Client: How does an antibody grip a helical surface where acidic side chains and glutamines lie among hydrophobic patches? My target is a globin domain-containing protein.

Target: MGITRDSKMIDKALIENSFEQAAETLGDITPLVYEQFFAQFPEAEELFNIKGPQFNADLKNKMVSDALYTFMEYLDTPEEVEIVFKYTIPQHVDLNIPMKYFTGLLSAVAQVVCDTTPDQDKAATSASWSALLAKFDALVVKYSTE

Starting antibody Fv: VH: QVQLQESGAELVRPGASVKLSCKASGYNIIYSSMNWVKQRPGQGLEWIGNIYPFSGNTNYNQKFKDKATLTVDKSSNTAYIQLSSPTSEDSAVYYCTRLSVIQQYWGQGTTLTVSA VL: DIQLTQSPALMSASPGEKVTMTCSASSSVNYMYWYQQKPRSSPKPWIYLTSNLRSGVPARFSGSGSGTSYSLTISSMEAEDAATYYCQQLYSTPFTFGGGTKLELK

This is the structural model for those sequences.
Amino acid sequence: MGITRDSKMIDKALIENSFEQAAETLGDITPLVYEQFFAQFPEAEELFNIKGPQFNADLKNKMVSDALYTFMEYLDTPEEVEIVFKYTIPQHVDLNIPMKYFTGLLSAVAQVVCDTTPDQDKAATSASWSALLAKFDALVVKYSTE
Amino acid sequence: QVQLQESGAELVRPGASVKLSCKASGYNIIYSSMNWVKQRPGQGLEWIGNIYPFSGNTNYNQKFKDKATLTVDKSSNTAYIQLSSPTSEDSAVYYCTRLSVIQQYWGQGTTLTVSA
Amino acid sequence: DIQLTQSPALMSASPGEKVTMTCSASSSVNYMYWYQQKPRSSPKPWIYLTSNLRSGVPARFSGSGSGTSYSLTISSMEAEDAATYYCQQLYSTPFTFGGGTKLELK
């Protein structure tokens, strides 16, 4: 139903515009993403207590930047993102990082962005982000096999 | 149009288990949590707990851990709170809420009255 | 658990007066959230991320604070501002509320 030529449940322009609006409104979203994430997974903070506060802050920024880049790459070349996940998800499993933290961070990014979207655009924007997250969740399931 | 539509008012006898519902529409990030808040007449607000629909993970305020059970039906986008062995202290308005660092959405509340 | 203590529990203000109420946390949080509640109504989100006003909130409202100390200020009281105000933290579960400040006209 309405599936063919536009073929996607994911509207790339909505995703891009929502991120740009969030950045304009909030500036650096990284602190808010981690506030959201650690409220759900407080025990996960130990994964970032490796070196002093500056190193932990740089790591957090890099991981959010990498997540955003990966979302955008998926919109253009989803098969390339699948190849990256094929190798990186087993690496996270080998490091004993629970997959719920991996998907949790991605969802925290989406939540911060969508919650910031103007009310008139929230329904369409959140539908696209939810569809995108579902694609990533399917990749995590596929490549975190036992 | 974000809406959290809660079930209608309930009158129950002490001990009769009760289940309240909250249907979300208009905005749905599939990994967002649903929260429940209690307010007794003329009293403040108490956070009961939340549930993350996709994973099923729950967090409970210790005060309510033996009183409330939170569940979700993903297919209908509906969250539930079940109250075991209700007493008059459970008479209150129960709100469902979506709480994030950016946005807070509240249902209209469900009044539960536990008869004496 | 992070306990939030609001002060005062009850206050009165005449039209035009400046109103300030406080919310103290038992341990540090990064942000504070405020709600306005009138009788027979659900709490209305009012201020988020400590200082950001929700859409439709009059500019006479402001929020401030950091760490364990937060406040809500009304620069010039109006009759419609009579309500109970609650603070809430979303830093760690349980997502606790303050006990409320009831603001009465006059």
């Amino acid at each position: 139903m309405g599936i063919t030529r536009d073929s996607k449940m994911i509207d790339k322009a909505l995703i891009e515009n929502s991120f740009e609006q969030a950045a304009e409104t909030l500036g650096d979203i990284t602190p808010l993403v981690y506030e959201q994430f650690f409220a759900q997974f407080p025990e996960a903070e130990e994964l970032f207590n490796i070196k002093g506060p500056q190193f932990n802050a740089d790591l957090k920024n890099k991981m959010v930047s990498d997540a955003l880049y990966t979302f955008m790459e998926y919109l253009d070349t989803p098969e390339e993102v699948e190849i990256v996940f094929k190798y990186t998800i087993p690496q996270h499993v080998d490091l004993n990082i629970p997959m719920k933290y991996f998907t949790g961070l991605l969802s925290a990014v989406a939540q911060v962005v969508c919650d910031t979207t103007p009310d008139q655009d929230k329904a369409a924007t959140s539908a696209s982000w939810s569809a995108l997250l579902a694609k990533f969740d399917a990749l995590v399931v596929k490549y975190s096999t036992e | 149009q974000v809406q959290l539509q809660e079930s209608g008012a309930e009158l129950v006898r002490p001990g009769a288990s009760v289940k309240l519902s909250c249907k979300a529409s208009g905005y749905n990030i599939i990994y967002s949590s649903m929260n429940w808040v209690k307010q007794r007449p003329g009293q403040g607000l108490e956070w009961i707990g939340n549930i993350y629909p996709f994973s099923g993970n729950t967090n409970y305020n210790q005060k309510f851990k033996d009183k409330a059970t939170l569940t979700v039906d993903k297919s209908s986008n509906t969250a539930y709170i079940q109250l075991s062995s209700p007493t008059s202290e459970d008479s209150a308005v129960y709100y469902c809420t979506r709480l994030s660092v950016i946005q807070q959405y509240w249902g209209q509340g469900t009044t539960l009255t536990v008869s004496a | 658990d992070i306990q939030l203590t609001q002060s005062p529990a009850l206050m009165s203000a005449s039209p035009g007066e400046k109103v300030t109420m406080t919310c103290s946390a038992s341990s540090s949080v990064n942000y504070m959230y405020w709600y306005q509640q009138k009788p027979r109504s659900s709490p209305k989100p009012w201020i988020y991320l400590t200082s950001n006003l929700r859409s439709g909130v009059p500019a006479r409202f402001s929020g401030s604070g950091s760490g364990t100390s937060y406040s809500l200020t009304i620069s010039s009281m109006e009759a419609e501002d009579a309500a109970t105000y609650y603070c809430q933290q979303l830093y760690s579960t349980p997502f606790t509320f303050g006990g409320g400040t009831k603001l009465e006209l006059k």

Consultant: It must cover those patches while giving partners to polar groups that lose their water. Every structure and binding verdict here comes from computation rather than experiment. Numbering is sequential along each chain.

Client: What happens with heavy-chain Tyr27→Leu and Phe54→Leu, plus light-chain Asn30→His and Leu90→Lys?

Consultant: The modelled interface deteriorates sharply. Originally, heavy-chain Tyr27 hydrogen-bonds to target Asp115 and heavy-chain Phe54 rests against target Asp137. Light-chain Asn30 hydrogen-bonds to target Glu35, which light-chain Leu90 only grazes. Leucine cannot replace tyrosine's hydroxyl, but the mutant has no reliable placement, so the cause is uncertain.

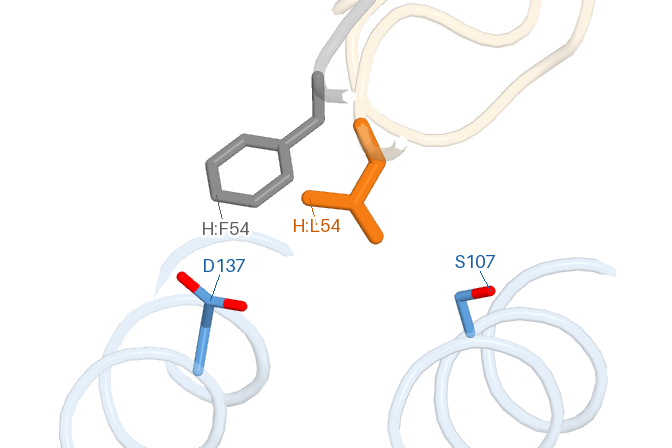
Heavy-chain Phe54→Leu is overlaid on the earlier pose, with the old side chain gray, the new one orange, and target Ser107 and Asp137 blue. Each close-up shows one of several predicted models, with close polar atoms joined by dashes; the text goes by what most predictions agree on, which may be fewer bonds.

Client: And heavy-chain Tyr31→Phe, Phe54→Ser, Val101→Leu and Tyr105→Glu?

Consultant: A large predicted loss, with no dependable pose. In the starting design, heavy-chain Tyr31 lies against target Ser107 and Leu133, and heavy-chain Val101 fits among target Leu32, Glu35 and Gln36. Enlarging that valine or removing the rings near target Asp137 and Lys122 may spoil the fit.

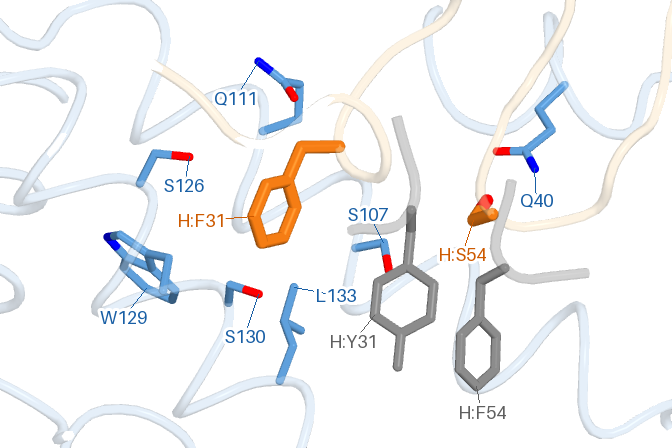
Heavy-chain Tyr31→Phe and Phe54→Ser appear with target Gln40, Ser107, Trp129 and Leu133.

Client: What about heavy-chain Tyr52→Phe and Ser100→Asp?

Consultant: The predicted loss is again large. Heavy-chain Tyr52 normally leans on target Gln40, while heavy-chain Ser100 hydrogen-bonds to target Asp115. The new contacts are unresolved, but aspartate would plausibly set one negative charge against another.

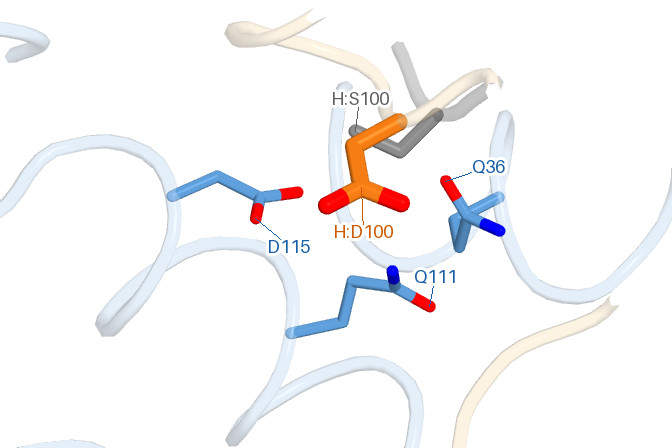
Heavy-chain Ser100→Asp is overlaid on the earlier pose beside target Gln36, Gln111 and Asp115.

Client: How do heavy-chain Ile29→Gln and Val101→His fare?

Consultant: The modelled interface deteriorates badly. Heavy-chain Gln29 loses isoleucine's contact with target Cys114. Heavy-chain His101 abandons target Leu32, Glu35 and Gln36 for target Glu80 and Ile83, suggesting that the antibody has shifted off its site.

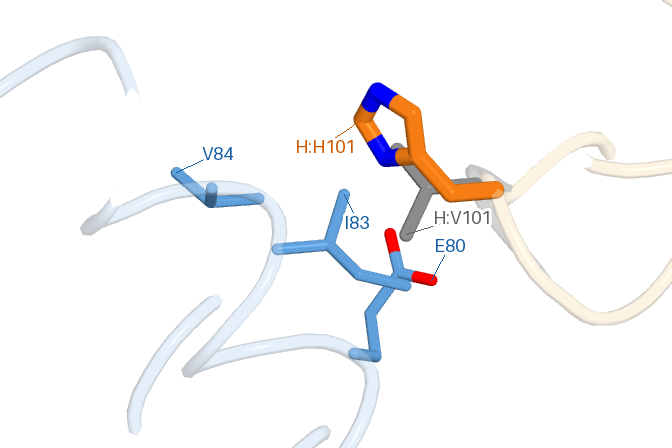
Heavy-chain Val101→His appears near target Glu80, Ile83 and Val84, with the old binder overlaid on the new pose.

Client: Suppose the edits are heavy-chain Tyr52→Arg and light-chain Tyr91→Asp?

Consultant: That brings a large predicted loss and no trustworthy placement. The tyrosines lie against target Gln40 and Glu35, respectively. The new aspartate may repel that glutamate, though the arginine could also be responsible.

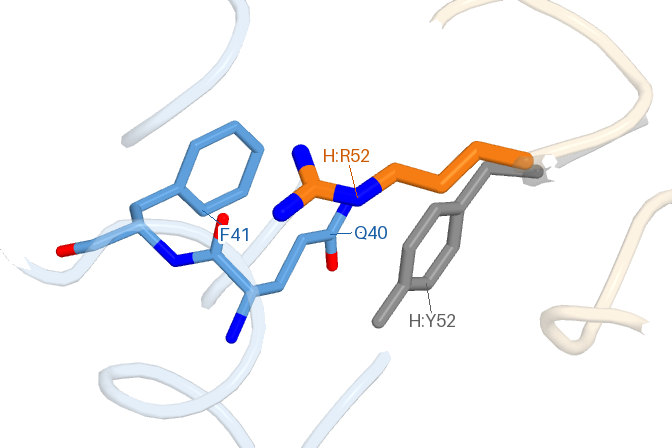
Heavy-chain Tyr52→Arg is overlaid on the earlier pose beside target Gln40 and Phe41.

Client: And heavy-chain Gly26→Tyr with Gln103→Arg?

Consultant: The modelled interface deteriorates steeply. Heavy-chain Gly26 skims target Ala123, and heavy-chain Gln103 hydrogen-bonds to the backbone of target Asp115. Arginine might seem suited to this acidic region, yet no clear pose emerges. Added bulk at either position could interfere.

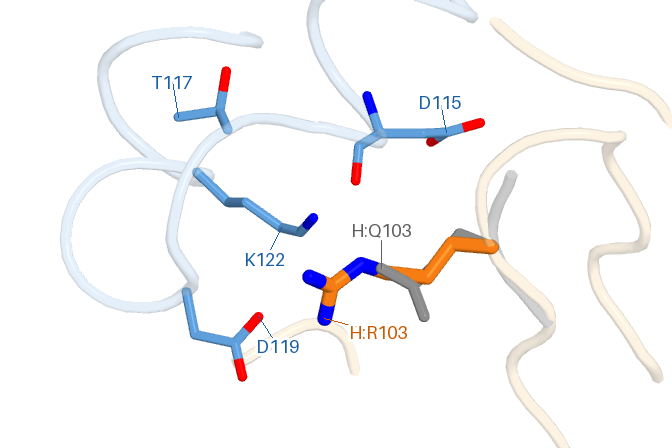
Heavy-chain Gln103→Arg is overlaid on the earlier pose near target Asp115, Asp119 and Lys122.

Client: What of heavy-chain Tyr31→Trp and light-chain Phe95→Tyr?

Consultant: Another large predicted loss. Both edits enlarge aromatic residues already touching the target, the first at its Ser107 and Leu133, the second at its Ala39. Crowding is plausible, but the mutant's placement is too uncertain to show it.

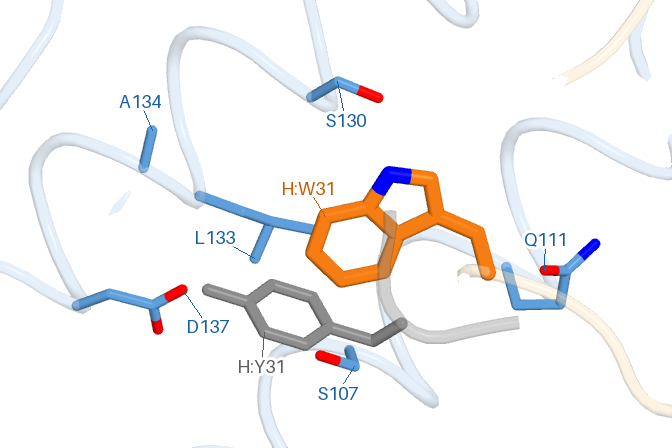
Heavy-chain Tyr31→Trp appears with target Ser107, Gln111, Leu133 and Asp137.

Client: How about heavy-chain Tyr31→Ile and Gln103→Ile?

Consultant: The modelled interface improves, making this mutant the current lead. Heavy-chain Ile31 trades tyrosine's contacts for target Ala110, Cys114, Ser126, Trp129 and Ser130, suggesting that a compact hydrophobic group nestles better between these helices. Heavy-chain Ile103 still touches target Asp115 but gives up the hydrogen bond. Neither edit can be credited alone.

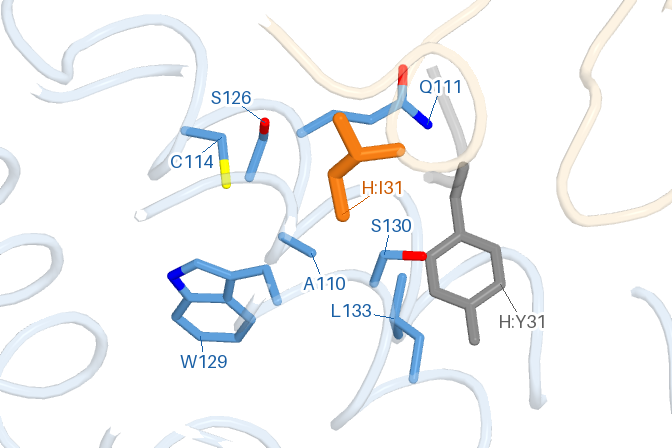
Heavy-chain Tyr31→Ile appears among target Ala110, Cys114, Ser126 and Trp129, with the old binder overlaid on the new pose.

Client: From there, what do heavy-chain Asn28→Ser and light-chain Tyr91→Lys do?

Consultant: They yield a predicted gain, and both carry forward. Heavy-chain Ser28 keeps asparagine's backbone hydrogen bond to target Ser126 and adds a bond to target Ser130. Light-chain Lys91 only brushes target Glu35, where tyrosine sat closely. Its charge may suit that neighborhood, although no salt bridge appears.

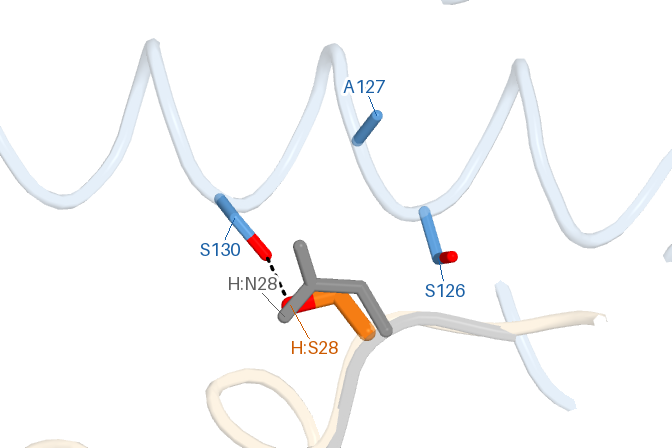
Heavy-chain Asn28→Ser appears beside target Ser126, Ala127 and Ser130.

Client: And heavy-chain Ser55→Glu, Asn57→Met and Ile102→Tyr, with light-chain Arg54→Lys?

Consultant: The modelled interface improves, and all four join the current lead. Heavy-chain Glu55 hydrogen-bonds to target Gln40, as serine did, and also reaches target Ser107. Heavy-chain Met57 turns a glancing touch on target Phe41 into hydrophobic packing. Heavy-chain Tyr102 stays against target Asp115 and Thr116, exchanging target Leu32 and Val112 for Leu26. Light-chain position 54 makes no lasting contact either way. The longer reach may outweigh the contacts lost, including heavy-chain Ser28's bond to target Ser130.

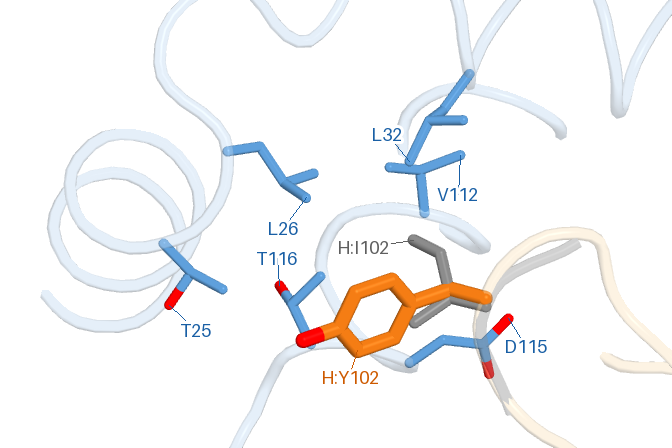
Heavy-chain Ile102→Tyr appears with target Leu26, Leu32, Val112, Asp115 and Thr116.

Client: What follows from heavy-chain Ser32→Asp and Arg98→Pro, plus light-chain Asn30→Val and Tyr31→Gln?

Consultant: A large predicted loss, without a credible pose. In the current lead, heavy-chain Arg98 forms a salt bridge with target Asp115 and hydrogen-bonds to target Gln111, which heavy-chain Ser32 grazes. Light-chain Asn30 hydrogen-bonds to target Glu35, and light-chain Tyr31 covers target Leu32. Proline and valine side chains cannot supply those polar bonds, which probably contributes.

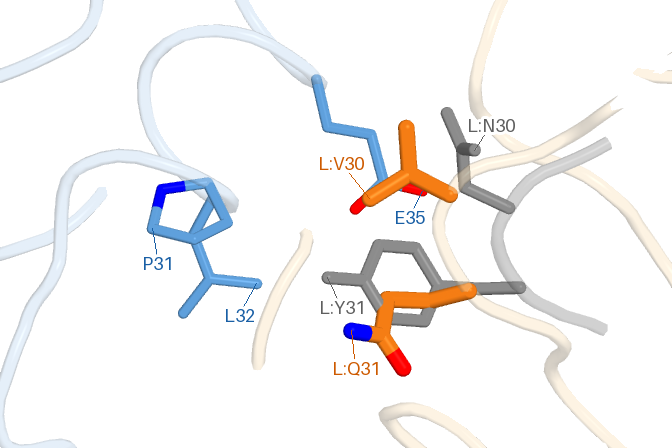
Light-chain Asn30→Val and Tyr31→Gln appear beside target Pro31, Leu32 and Glu35.

Client: What about heavy-chain Tyr27→Arg and light-chain Thr93→Ile?

Consultant: The modelled interface deteriorates greatly, and the antibody sits differently. Heavy-chain position 27 moves from target Lys122 to Met72, while light-chain position 93 loses its faint touch on target Ala39. Repulsion between arginine and the target lysine is one possible reason.

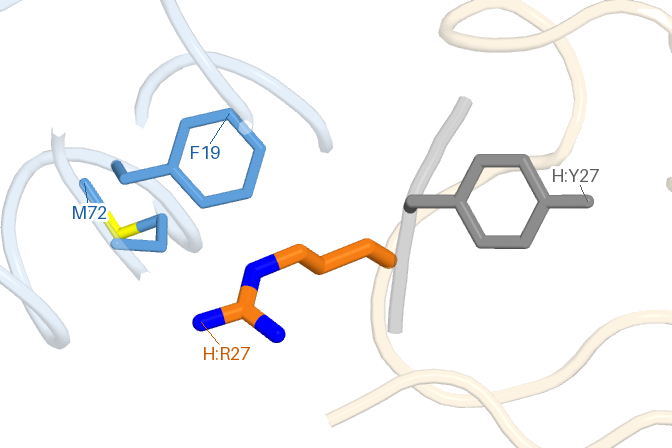
Heavy-chain Tyr27→Arg appears near target Phe19 and Met72, with the old binder overlaid on the new pose.

Client: And heavy-chain Ile31→Gln, Glu55→Met, Tyr102→Phe and Tyr105→Phe?

Consultant: This mutant shows a large predicted loss and cannot be placed reliably. Glutamine would bring a polar amide to the patch around target Trp129. The edits also remove the groups likely responsible for hydrogen bonds from heavy-chain Glu55 to target Gln40 and Ser107, and from heavy-chain Tyr105 to target Asp119 and Lys122. Any of these could matter.

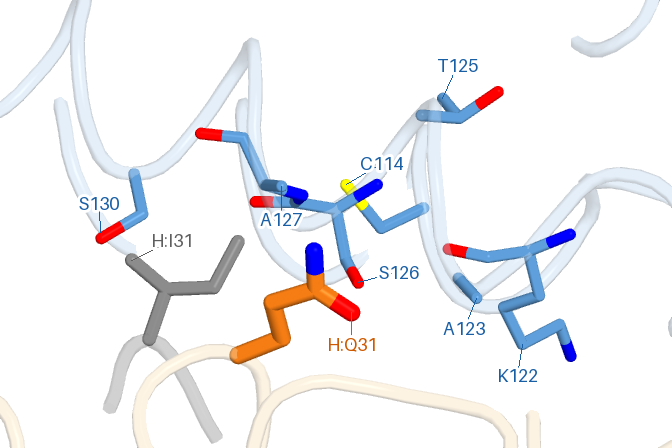
Heavy-chain Ile31→Gln is overlaid on the earlier pose near target Cys114, Ser126 and Ser130.

Client: How do heavy-chain Ser28→Tyr and Tyr52→Gln compare?

Consultant: They give a predicted loss, so the current lead stands. Heavy-chain Tyr28 adds packing against target Ala127 and Ser130, and heavy-chain Gln52 adds a hydrogen bond to target Gln40. However, heavy-chain Glu55 loses its own bond to that residue, and heavy-chain Ile31 leaves target Cys114. The new contacts seem to come at their neighbors' expense.

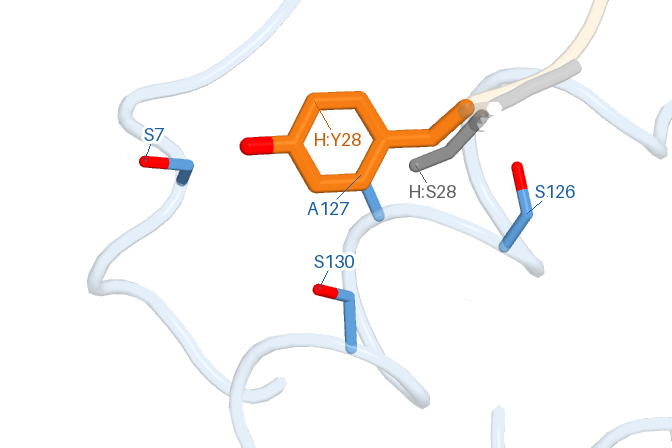
Heavy-chain Ser28→Tyr appears with target Ser126, Ala127 and Ser130.

Client: Which design comes out best overall?

Consultant: The one carrying heavy-chain Asn28→Ser, Tyr31→Ile, Ser55→Glu, Asn57→Met, Ile102→Tyr and Gln103→Ile, with light-chain Arg54→Lys and Tyr91→Lys. It shows a large predicted gain over the start, and its interface is modelled with confidence.

Its sequence: VH: QVQLQESGAELVRPGASVKLSCKASGYSIIISSMNWVKQRPGQGLEWIGNIYPFEGMTNYNQKFKDKATLTVDKSSNTAYIQLSSPTSEDSAVYYCTRLSVYIQYWGQGTTLTVSA VL: DIQLTQSPALMSASPGEKVTMTCSASSSVNYMYWYQQKPRSSPKPWIYLTSNLKSGVPARFSGSGSGTSYSLTISSMEAEDAATYYCQQLKSTPFTFGGGTKLELK

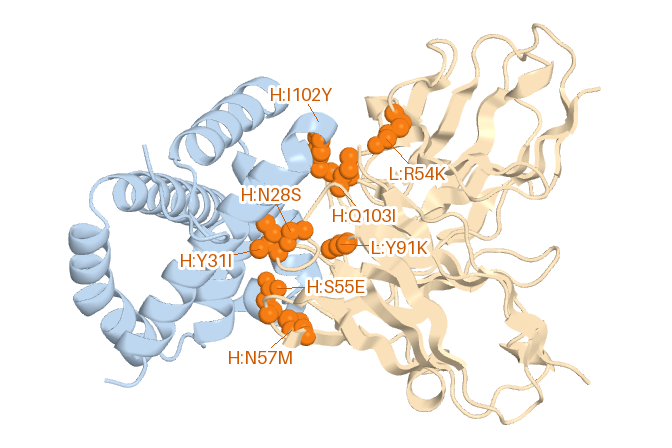
The whole final complex shows the target pale blue, the binder pale orange, and side chains differing from the start as orange spheres.

Client: So what does this target want from a binder?

Consultant: The predictions favor compact hydrophobic side chains at heavy-chain Ile31, against target Cys114, Trp129 and Leu133, and at heavy-chain Val101, against target Leu32. Larger groups extend the packing through heavy-chain Tyr27, Tyr52, Phe54, Met57 and Tyr102, and light-chain Tyr31 and Phe95.

They also favor partners for the polar groups: heavy-chain Arg98 and Ser100 for target Asp115, heavy-chain Tyr105 for target Asp119 and Lys122, heavy-chain Glu55 for target Gln40 and Ser107, and light-chain Asn30 for target Glu35.

They argue against placing acids beside target Asp115 or Glu35, enlarging heavy-chain positions 31 or 101, and stripping away those polar partners. Because every mutant combines edits, these single-position preferences remain inferences.